A nanobody against an ADF-H domain protein

Our target is a protein from the fungal family Kickxellaceae that contains an actin-depolymerizing factor homology (ADF-H) domain, and we may be looking at just one domain of it.

Here is the target: MNSATCDIDTIVLDNVKKLRLAKQNADTIMAYMMKIDRNTHTVVEDEYYAETTLGELAEELPIGSPRYLLLSYSYKHGDGRVSYPLVLVYYCPVSARPDDLMLYACKLNIFVKLAKLDKTFTLTDSESLTQEWLDQNVTKHAS

And here is our starting binder, a 113-residue nanobody: EVQLVESGGGVVQPGGSLRLSCVASRIDFSKNMYAWYRQTPGNQRDWLATIRPSGSGRYADSVKGRFTVSRDNAKNTVYLQMNSLRPEDTALYYCRDKDWDYWGQGTLVTVSS

A model of the two together, with the target as the first chain:
């Protein structure tokens, strides 16, 4: 049994793969909320959102706990093409406990590597989870 | 210290109704999200419903249309209204504060003739 199994629940990696392969609807967002179990220090599922909005997701972000939030949204390129980038939002609220912040920071790199994620952006204020914020970060990442 | 105390469990006939309560002590209750779960022996806890600070609820498919989650911020209380109960709803029901990951002790619901 390798360390990936101990660090990340296998259902999490399966659902990341499922979200990556899912057919995206331009009018809605697919998202996968994940957390770290404080007892096992394993990345585990919190919630899967088959159809949602950024506004609703912002309401789902806890005031006092960090989260890993994976989402797929519609991004319009300068040439008019639309794509559906897969973005990991690393949510670190100011009210979170220091040991939670440390735990999420320590697991982030291994999770990103094993889940084969590319775009990771840090969010500290849930109200900043907007189309504009995502677009700015995706544009910056491409440069 | 945050404590969650569930109540309202009991024995009910199939087709009956129960309302569970979860009283939260301390902390700014109105800003927190709460969820209900249930567990049968030998199985993992199953998520049932979440209530957001706005008062909007979200439900698992297995209970959608039968269960309703609500909150009373003045009483620091979350409710689970369970209608059209079935024998497979027999379980230990837990309340959870999703913001701080606190759990209550559970309240037992038995649906039987």
């Amino acid at each position: 049994m390798n360390s990936a199994t101990c660090d990340i629940d296998t259902i999490v990696l399966d659902n990341v793969k499922k979200l990556r392969l899912a057919k995206q609807n331009a009018d809605t967002i697919m998202a996968y909320m994940m957390k770290i179990d404080r007892n096992t220090h394993t990345v585990v599922e919190d919630e899967y959102y088959a159809e949602t909005t950024l506004g609703e997701l912002a309401e789902e972000l806890p005031i006092g706990s960090p989260r890993y939030l994976l989402l797929s949204y519609s991004y319009k390129h300068g040439d008019g093409r639309v794509s559906y980038p897969l973005v990991l939002v690393y949510y670190c609220p100011v009210s979170a406990r220091p040991d939670d912040l440390m735990l999420y920071a320590c697991k982030l790199n291994i999770f990103v590597k094993l889940a084969k994620l590319d775009k990771t952006f840090t969010l500290t204020d849930s109200e900043s989870l907007t189309q504009e914020w995502l677009d700015q970060n995706v544009t910056k990442h491409a440069s | 210290e945050v404590q969650l105390v569930e109540s309202g469990g009991g024995v009910v006939q199939p087709g009956g109704s129960l309302r569970l309560s979860c009283v939260a002590s301390r902390i700014d209750f109105s800003k927190n999200m709460y969820a209900w779960y249930r567990q049968t022996p030998g199985n993992q806890r199953d998520w049932l419903a979440t209530i957001r600070p706005s008062g909007s609820g979200r439900y698992a498919d297995s209970v959608k249309g039968r269960f309703t989650v609500s909150r009373d911020n003045a009483k620091n209380t979350v409710y689970l209204q369970m209608n059209s109960l079935r024998p497979e709803d027999t379980a230990l029901y837990y309340c959870r504060d999703k913001d701080w990951d606190y759990w209550g002790q559970g309240t037992l619901v038995t649906v039987s003739s």

The site centres on the target's helical Glu59 and Glu60 and the loop from Leu61 to Ser65. Strands contribute Lys35, Asp46, Glu47 and Arg67, with Arg38, Ser95, Arg97 and Tyr104 also in the site. Numbering runs sequentially along each chain, without an antibody scheme, and mutations are always in the binder. Every structure and outcome here is a model's prediction, plausible but untested by experiment.

We begin in CDR2. With Arg58Ile, the binder is predicted to grip the target worse. Arg58 packs against the target's Glu47 and Tyr49 and forms salt bridges with Glu47 and Glu60. Isoleucine is shorter and uncharged, so it can make neither bridge, which probably explains the loss. The model cannot place this variant reliably, and we keep the starting design.

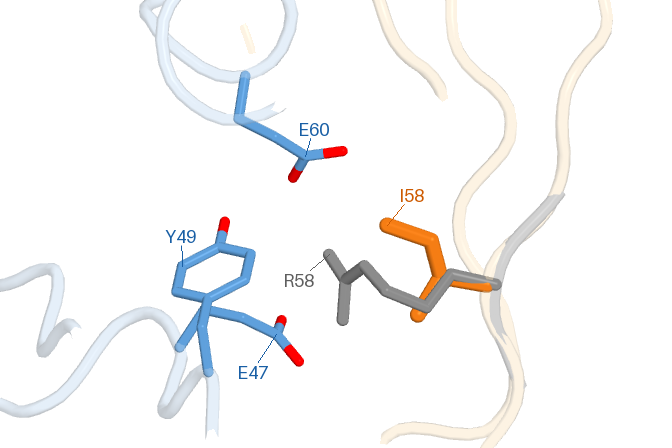
Arg58Ile, overlaid on the earlier pose near target Glu47, Tyr49 and Glu60, with the old side chain gray, the new one orange and target residues blue. These views use one predicted model apiece and draw its polar contacts as dashes; some don't hold up in repeat predictions, and the text doesn't count them.

With Asn32Gly/Arg52His/Lys98His, the modelled association seems to hold. Gly32 gives up a marginal touch on target Ile63, and His52 replaces a salt bridge to target Glu60 with a hydrogen bond. In CDR3, His98 loses the lysine's salt bridge to target Glu47 and backbone hydrogen bond to Arg67. New contacts, from binder Ser54 to target Glu59 and binder Arg58 to Glu60, may compensate. Nothing is carried forward.

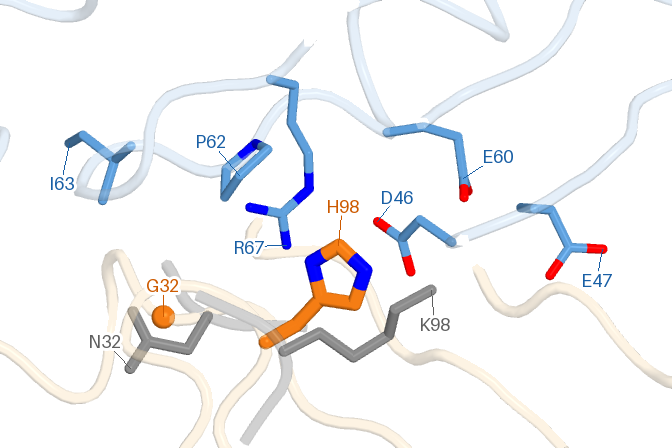
Lys98His and Asn32Gly, with target Asp46, Glu47, Glu60, Pro62, Ile63 and Arg67.

With Ser54Asp/Ser56Tyr/Arg58Lys, the binder is predicted to bind less tightly. Both serines only graze target Glu59, and an aspartate there might be repelled. Lysine keeps the charge at 58, but may not span two glutamates as arginine's broad tip does. Without a dependable pose, we cannot separate these effects.

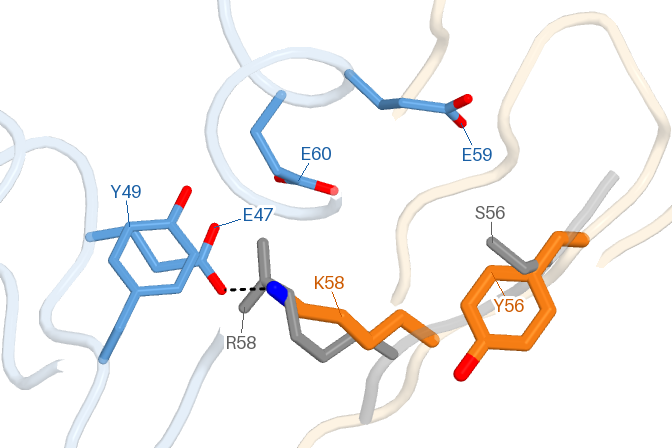
Arg58Lys and Ser56Tyr, with target Glu47, Tyr49, Glu59 and Glu60.

Now set Met33Phe/Ser54Glu/Arg58Gly against the best design so far: the variant is expected to bind more weakly. Met33, in CDR1, rests on target Glu60 and Pro62, where a rigid ring may fit poorly. Position 54 again brings negative charge toward target Glu59, and glycine cannot make Arg58's bridges. Any of these could contribute, and the pose is uncertain.

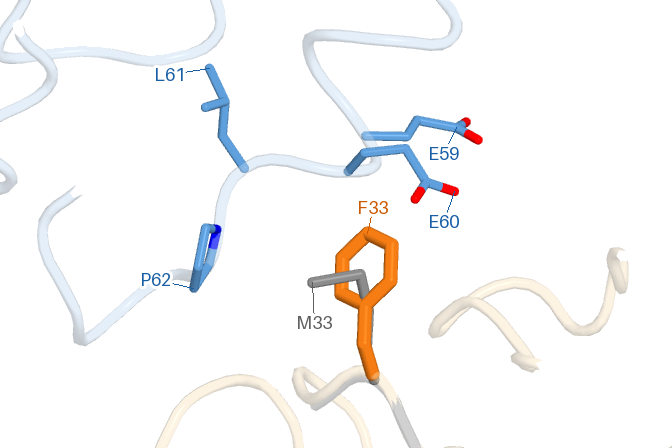
Met33Phe, overlaid on the earlier pose near target Glu59, Glu60, Leu61 and Pro62.

With Lys31Arg/Arg52Thr/Arg58Val, the computed grip is worse, again with no reliable placement. Lys31 hardly reaches target Ile63, so the likelier cause is removing both arginines that pair with target Glu60. The starting design stays.

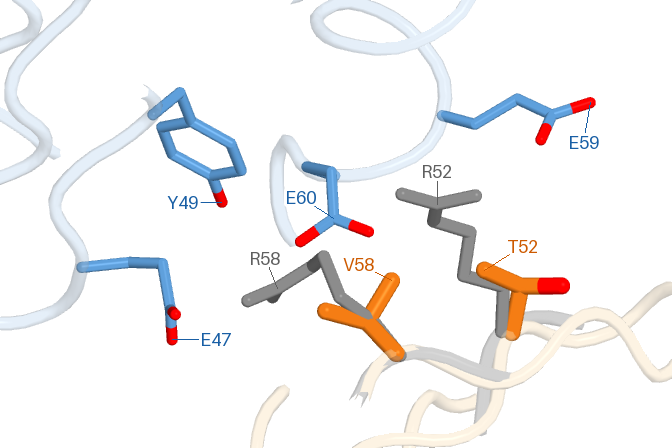
Arg58Val and Arg52Thr, overlaid on the earlier pose near target Glu47, Tyr49, Glu59 and Glu60.

Turning to CDR3, with Asp99Arg the predicted association deteriorates. Asp99 lies against target Pro62 and Ile63, hydrogen bonds to the backbone of Ile63, and uses its own backbone to bond with Ser65. A long, positive side chain may not suit so close an approach, though the model offers no trustworthy pose to check.

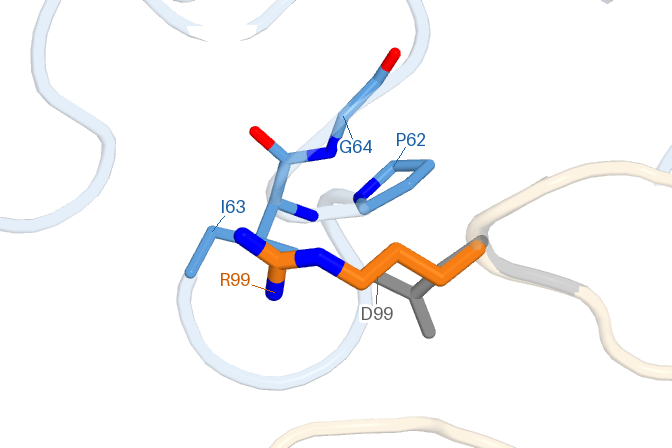
Asp99Arg, overlaid on the earlier pose near target Pro62, Ile63 and Gly64.

With Asp99Ser, the modelled binder appears to bind more tightly. Serine gives up the contacts with target Pro62 and Ile63, but makes backbone-to-backbone hydrogen bonds with Gly64 and Ser65. Meanwhile, binder Arg52 now bridges to both target Glu59 and Glu60. Perhaps the small side chain lets the loops settle together. This becomes the best design so far.

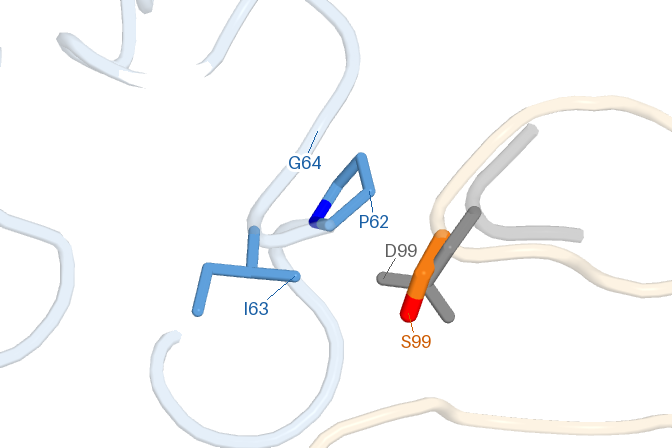
Asp99Ser, with target Pro62, Ile63 and Gly64.

Compare Arg52Tyr/Arg96Tyr/Ser99Asp with that design, and predicted binding is about the same. Tyr52 trades two salt bridges for a hydrogen bond and packing at target Glu60. In CDR3, Arg96 pairs with target Asp46 but sits near the like charges of Lys35 and Arg67, whereas Tyr96 hydrogen bonds to Lys35. Asp99 regains target Ile63 and keeps the backbone bonds, so those do not require serine. Gains and losses apparently cancel, and we stay with Ser99.

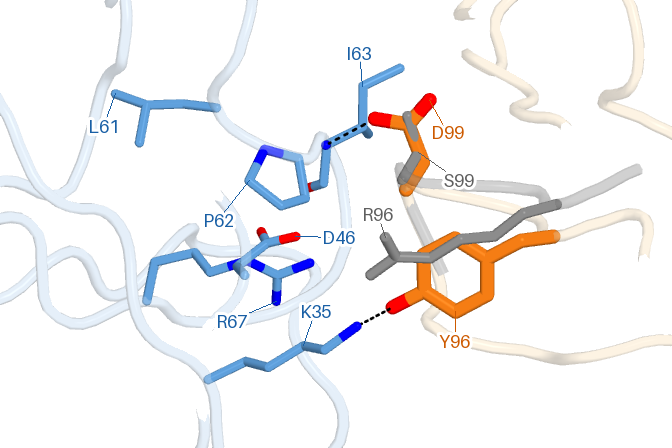
Ser99Asp and Arg96Tyr, with target Lys35, Asp46, Leu61, Pro62, Ile63 and Arg67.

With Lys31Leu/Arg52Tyr/Ser99Asp, the binder is expected to grip about as well. Leu31 loses the packing that Lys31 now has on target Ile63, while Asp99 picks that residue up. Tyr52 lies against target Glu59 and Glu60 and hydrogen bonds to the latter, so a positive charge seems dispensable at 52. We adopt none of these.

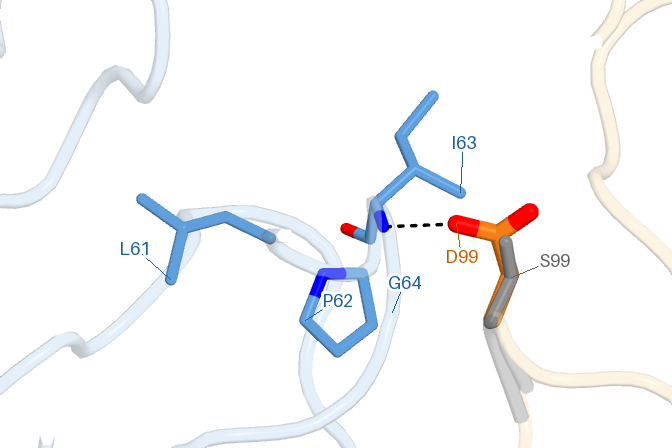
Ser99Asp, with target Leu61, Pro62, Ile63 and Gly64.

With Arg52Met/Ser99Thr, the predicted association deteriorates sharply, and no convincing pose emerges. Methionine cannot offer target Glu60 the polar bond that arginine, histidine and tyrosine do. Threonine's branch might crowd the backbone pairing with target Gly64 and Ser65. Either could be responsible.

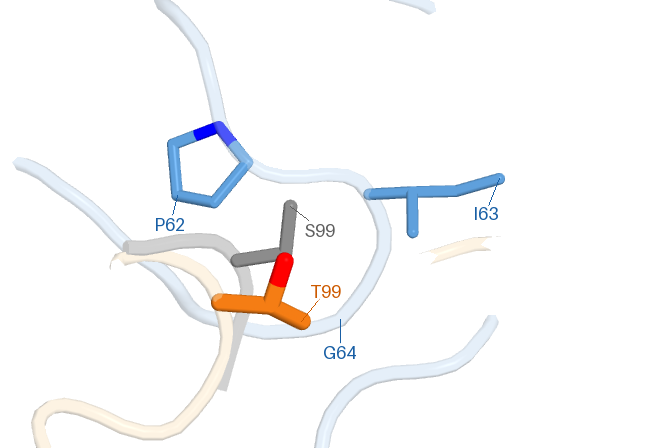
Ser99Thr, with target Pro62, Ile63 and Gly64.

With Met33Lys/Ser99Asp, the modelled binder appears to bind just as tightly. Where methionine only packs on target Glu60, Lys33 also hydrogen bonds to the backbone of Glu59 and Leu61, a natural role for an amine at a helix's end. Asp99 recovers target Ile63, but binder Lys31 loses it, and binder Lys98 loses its bond to target Arg67. The Ser99 design remains our reference.

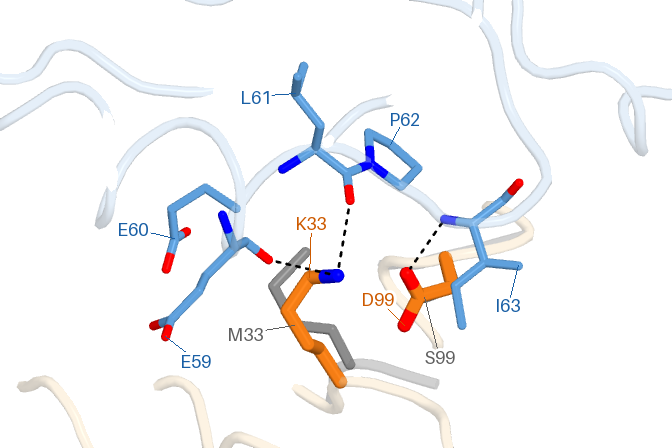
Ser99Asp and Met33Lys, with target Glu59, Glu60, Leu61, Pro62 and Ile63.

Now take Met33Lys/Arg96Tyr/Ser99Asp against the best design so far: the variant is predicted to bind tighter. Lys33 and Asp99 behave much as before, and only Arg96Tyr distinguishes this from the previous trial. Tyrosine probably helps by replacing repulsion from target Lys35 and Arg67 with a hydrogen bond to Lys35, while binder Lys98 takes over the bridge to target Asp46. Context seems to matter, since Tyr96 brought no net gain alongside Met33 and Tyr52. We carry all three mutations forward.

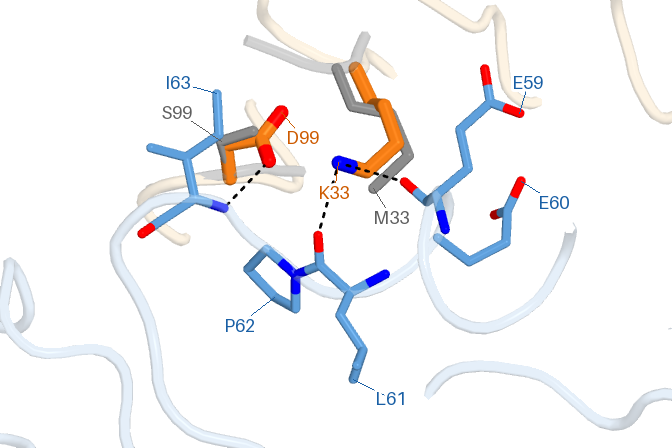
Ser99Asp and Met33Lys, shown beside target Glu59, Glu60, Leu61, Pro62 and Ile63.

With Lys33Tyr/Arg52Leu/Lys98Tyr, the computed grip is far worse. Three positive charges go at once, those serving the target's Glu59 and Leu61 backbone, Glu60 and Asp46 respectively. That plausibly leaves an acidic surface short of partners, but the pose is too uncertain to tell us more.

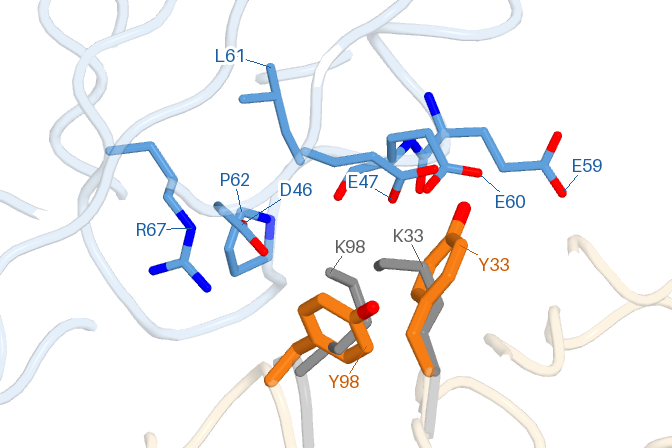
Lys98Tyr and Lys33Tyr, overlaid on the earlier pose near target Asp46, Glu47, Glu59, Glu60, Leu61, Pro62 and Arg67.

With Asn32Leu/Arg52Tyr, the modelled association seems to improve. Leu32, like asparagine, only brushes target Ile63. Tyr52 exchanges the salt bridge to target Glu60 for a hydrogen bond and packs on Glu59 and Glu60. With binder Lys33 supplying charge nearby, a ring may now be more useful, but earlier Tyr52 variants gave no gain, and neither mutation is isolated. We keep both.

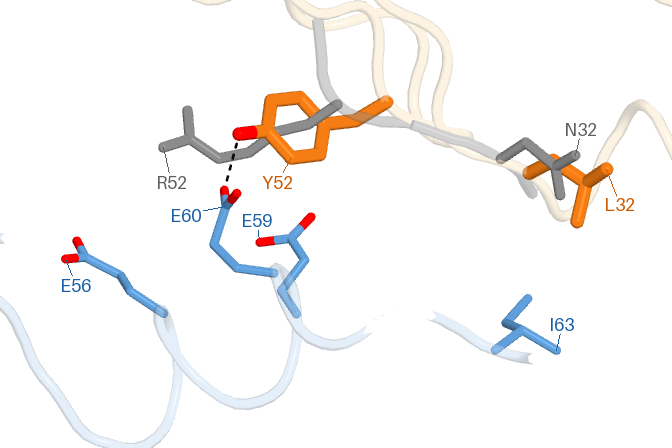
Arg52Tyr and Asn32Leu, with target Glu56, Glu59, Glu60 and Ile63.

With Asp99Glu/Asp101Asn, the binder is predicted to bind much less tightly, and cannot be placed with confidence. Glutamate's extra carbon may spoil Asp99's fit against target Ile63. Asp101, also in CDR3, hydrogen bonds to target Arg38 and Ser65 and forms a salt bridge with Arg67, which neutral asparagine cannot keep. We discard both mutations.

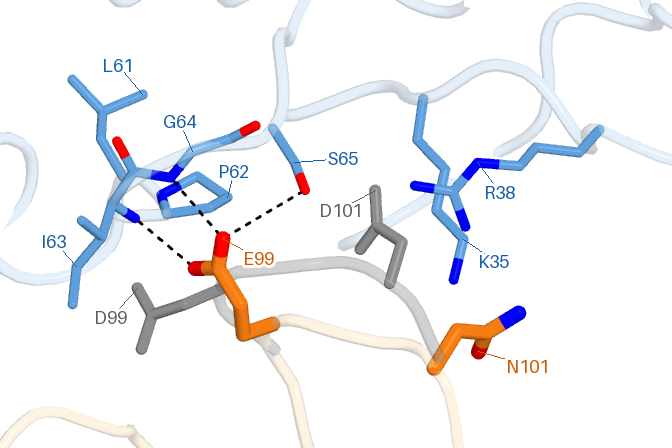
Asp99Glu and Asp101Asn, with target Lys35, Arg38, Leu61, Pro62, Ile63, Gly64 and Ser65.

The overall best therefore carries Asn32Leu/Met33Lys/Arg52Tyr/Arg96Tyr, with position 99 back at aspartate. It is predicted to bind far better than the start, through a confidently modelled interface.

Here is its sequence: EVQLVESGGGVVQPGGSLRLSCVASRIDFSKLKYAWYRQTPGNQRDWLATIYPSGSGRYADSVKGRFTVSRDNAKNTVYLQMNSLRPEDTALYYCYDKDWDYWGQGTLVTVSS

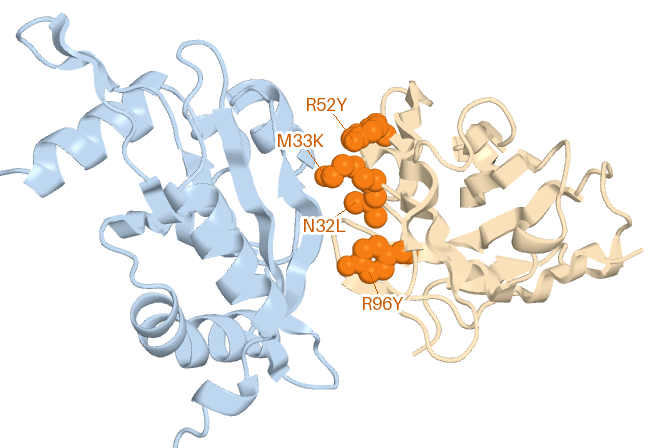
The final complex, with the target pale blue, the binder pale orange and side chains that differ from the start as orange spheres.

So what does this target want? On its acidic side, the predictions favor binder Arg58 bridging Glu47 and Glu60, Lys33 bonding to the backbone of Glu59 and Leu61, and a hydrogen bond donor at 52, here tyrosine. Opposite target Lys35, they favor neutral, polar Tyr96, at least alongside Lys33.

Along the target's loop from Ile63 to Ser65, they favor serine or aspartate at binder position 99. Next to it, binder Trp100 packs on target Gly64 and Ser95, Asp101 pairs with target Arg67, and Tyr102 hydrogen bonds to target Arg97, though none of those three is tested alone.

The predictions argue most directly against isoleucine at 58 and arginine at 99, and every variant lacking Arg58 fares worse. From combined mutations only, they also caution against nonpolar residues at 52, rings at 33, acids at 54, threonine or glutamate at 99, and removing the charge at 101.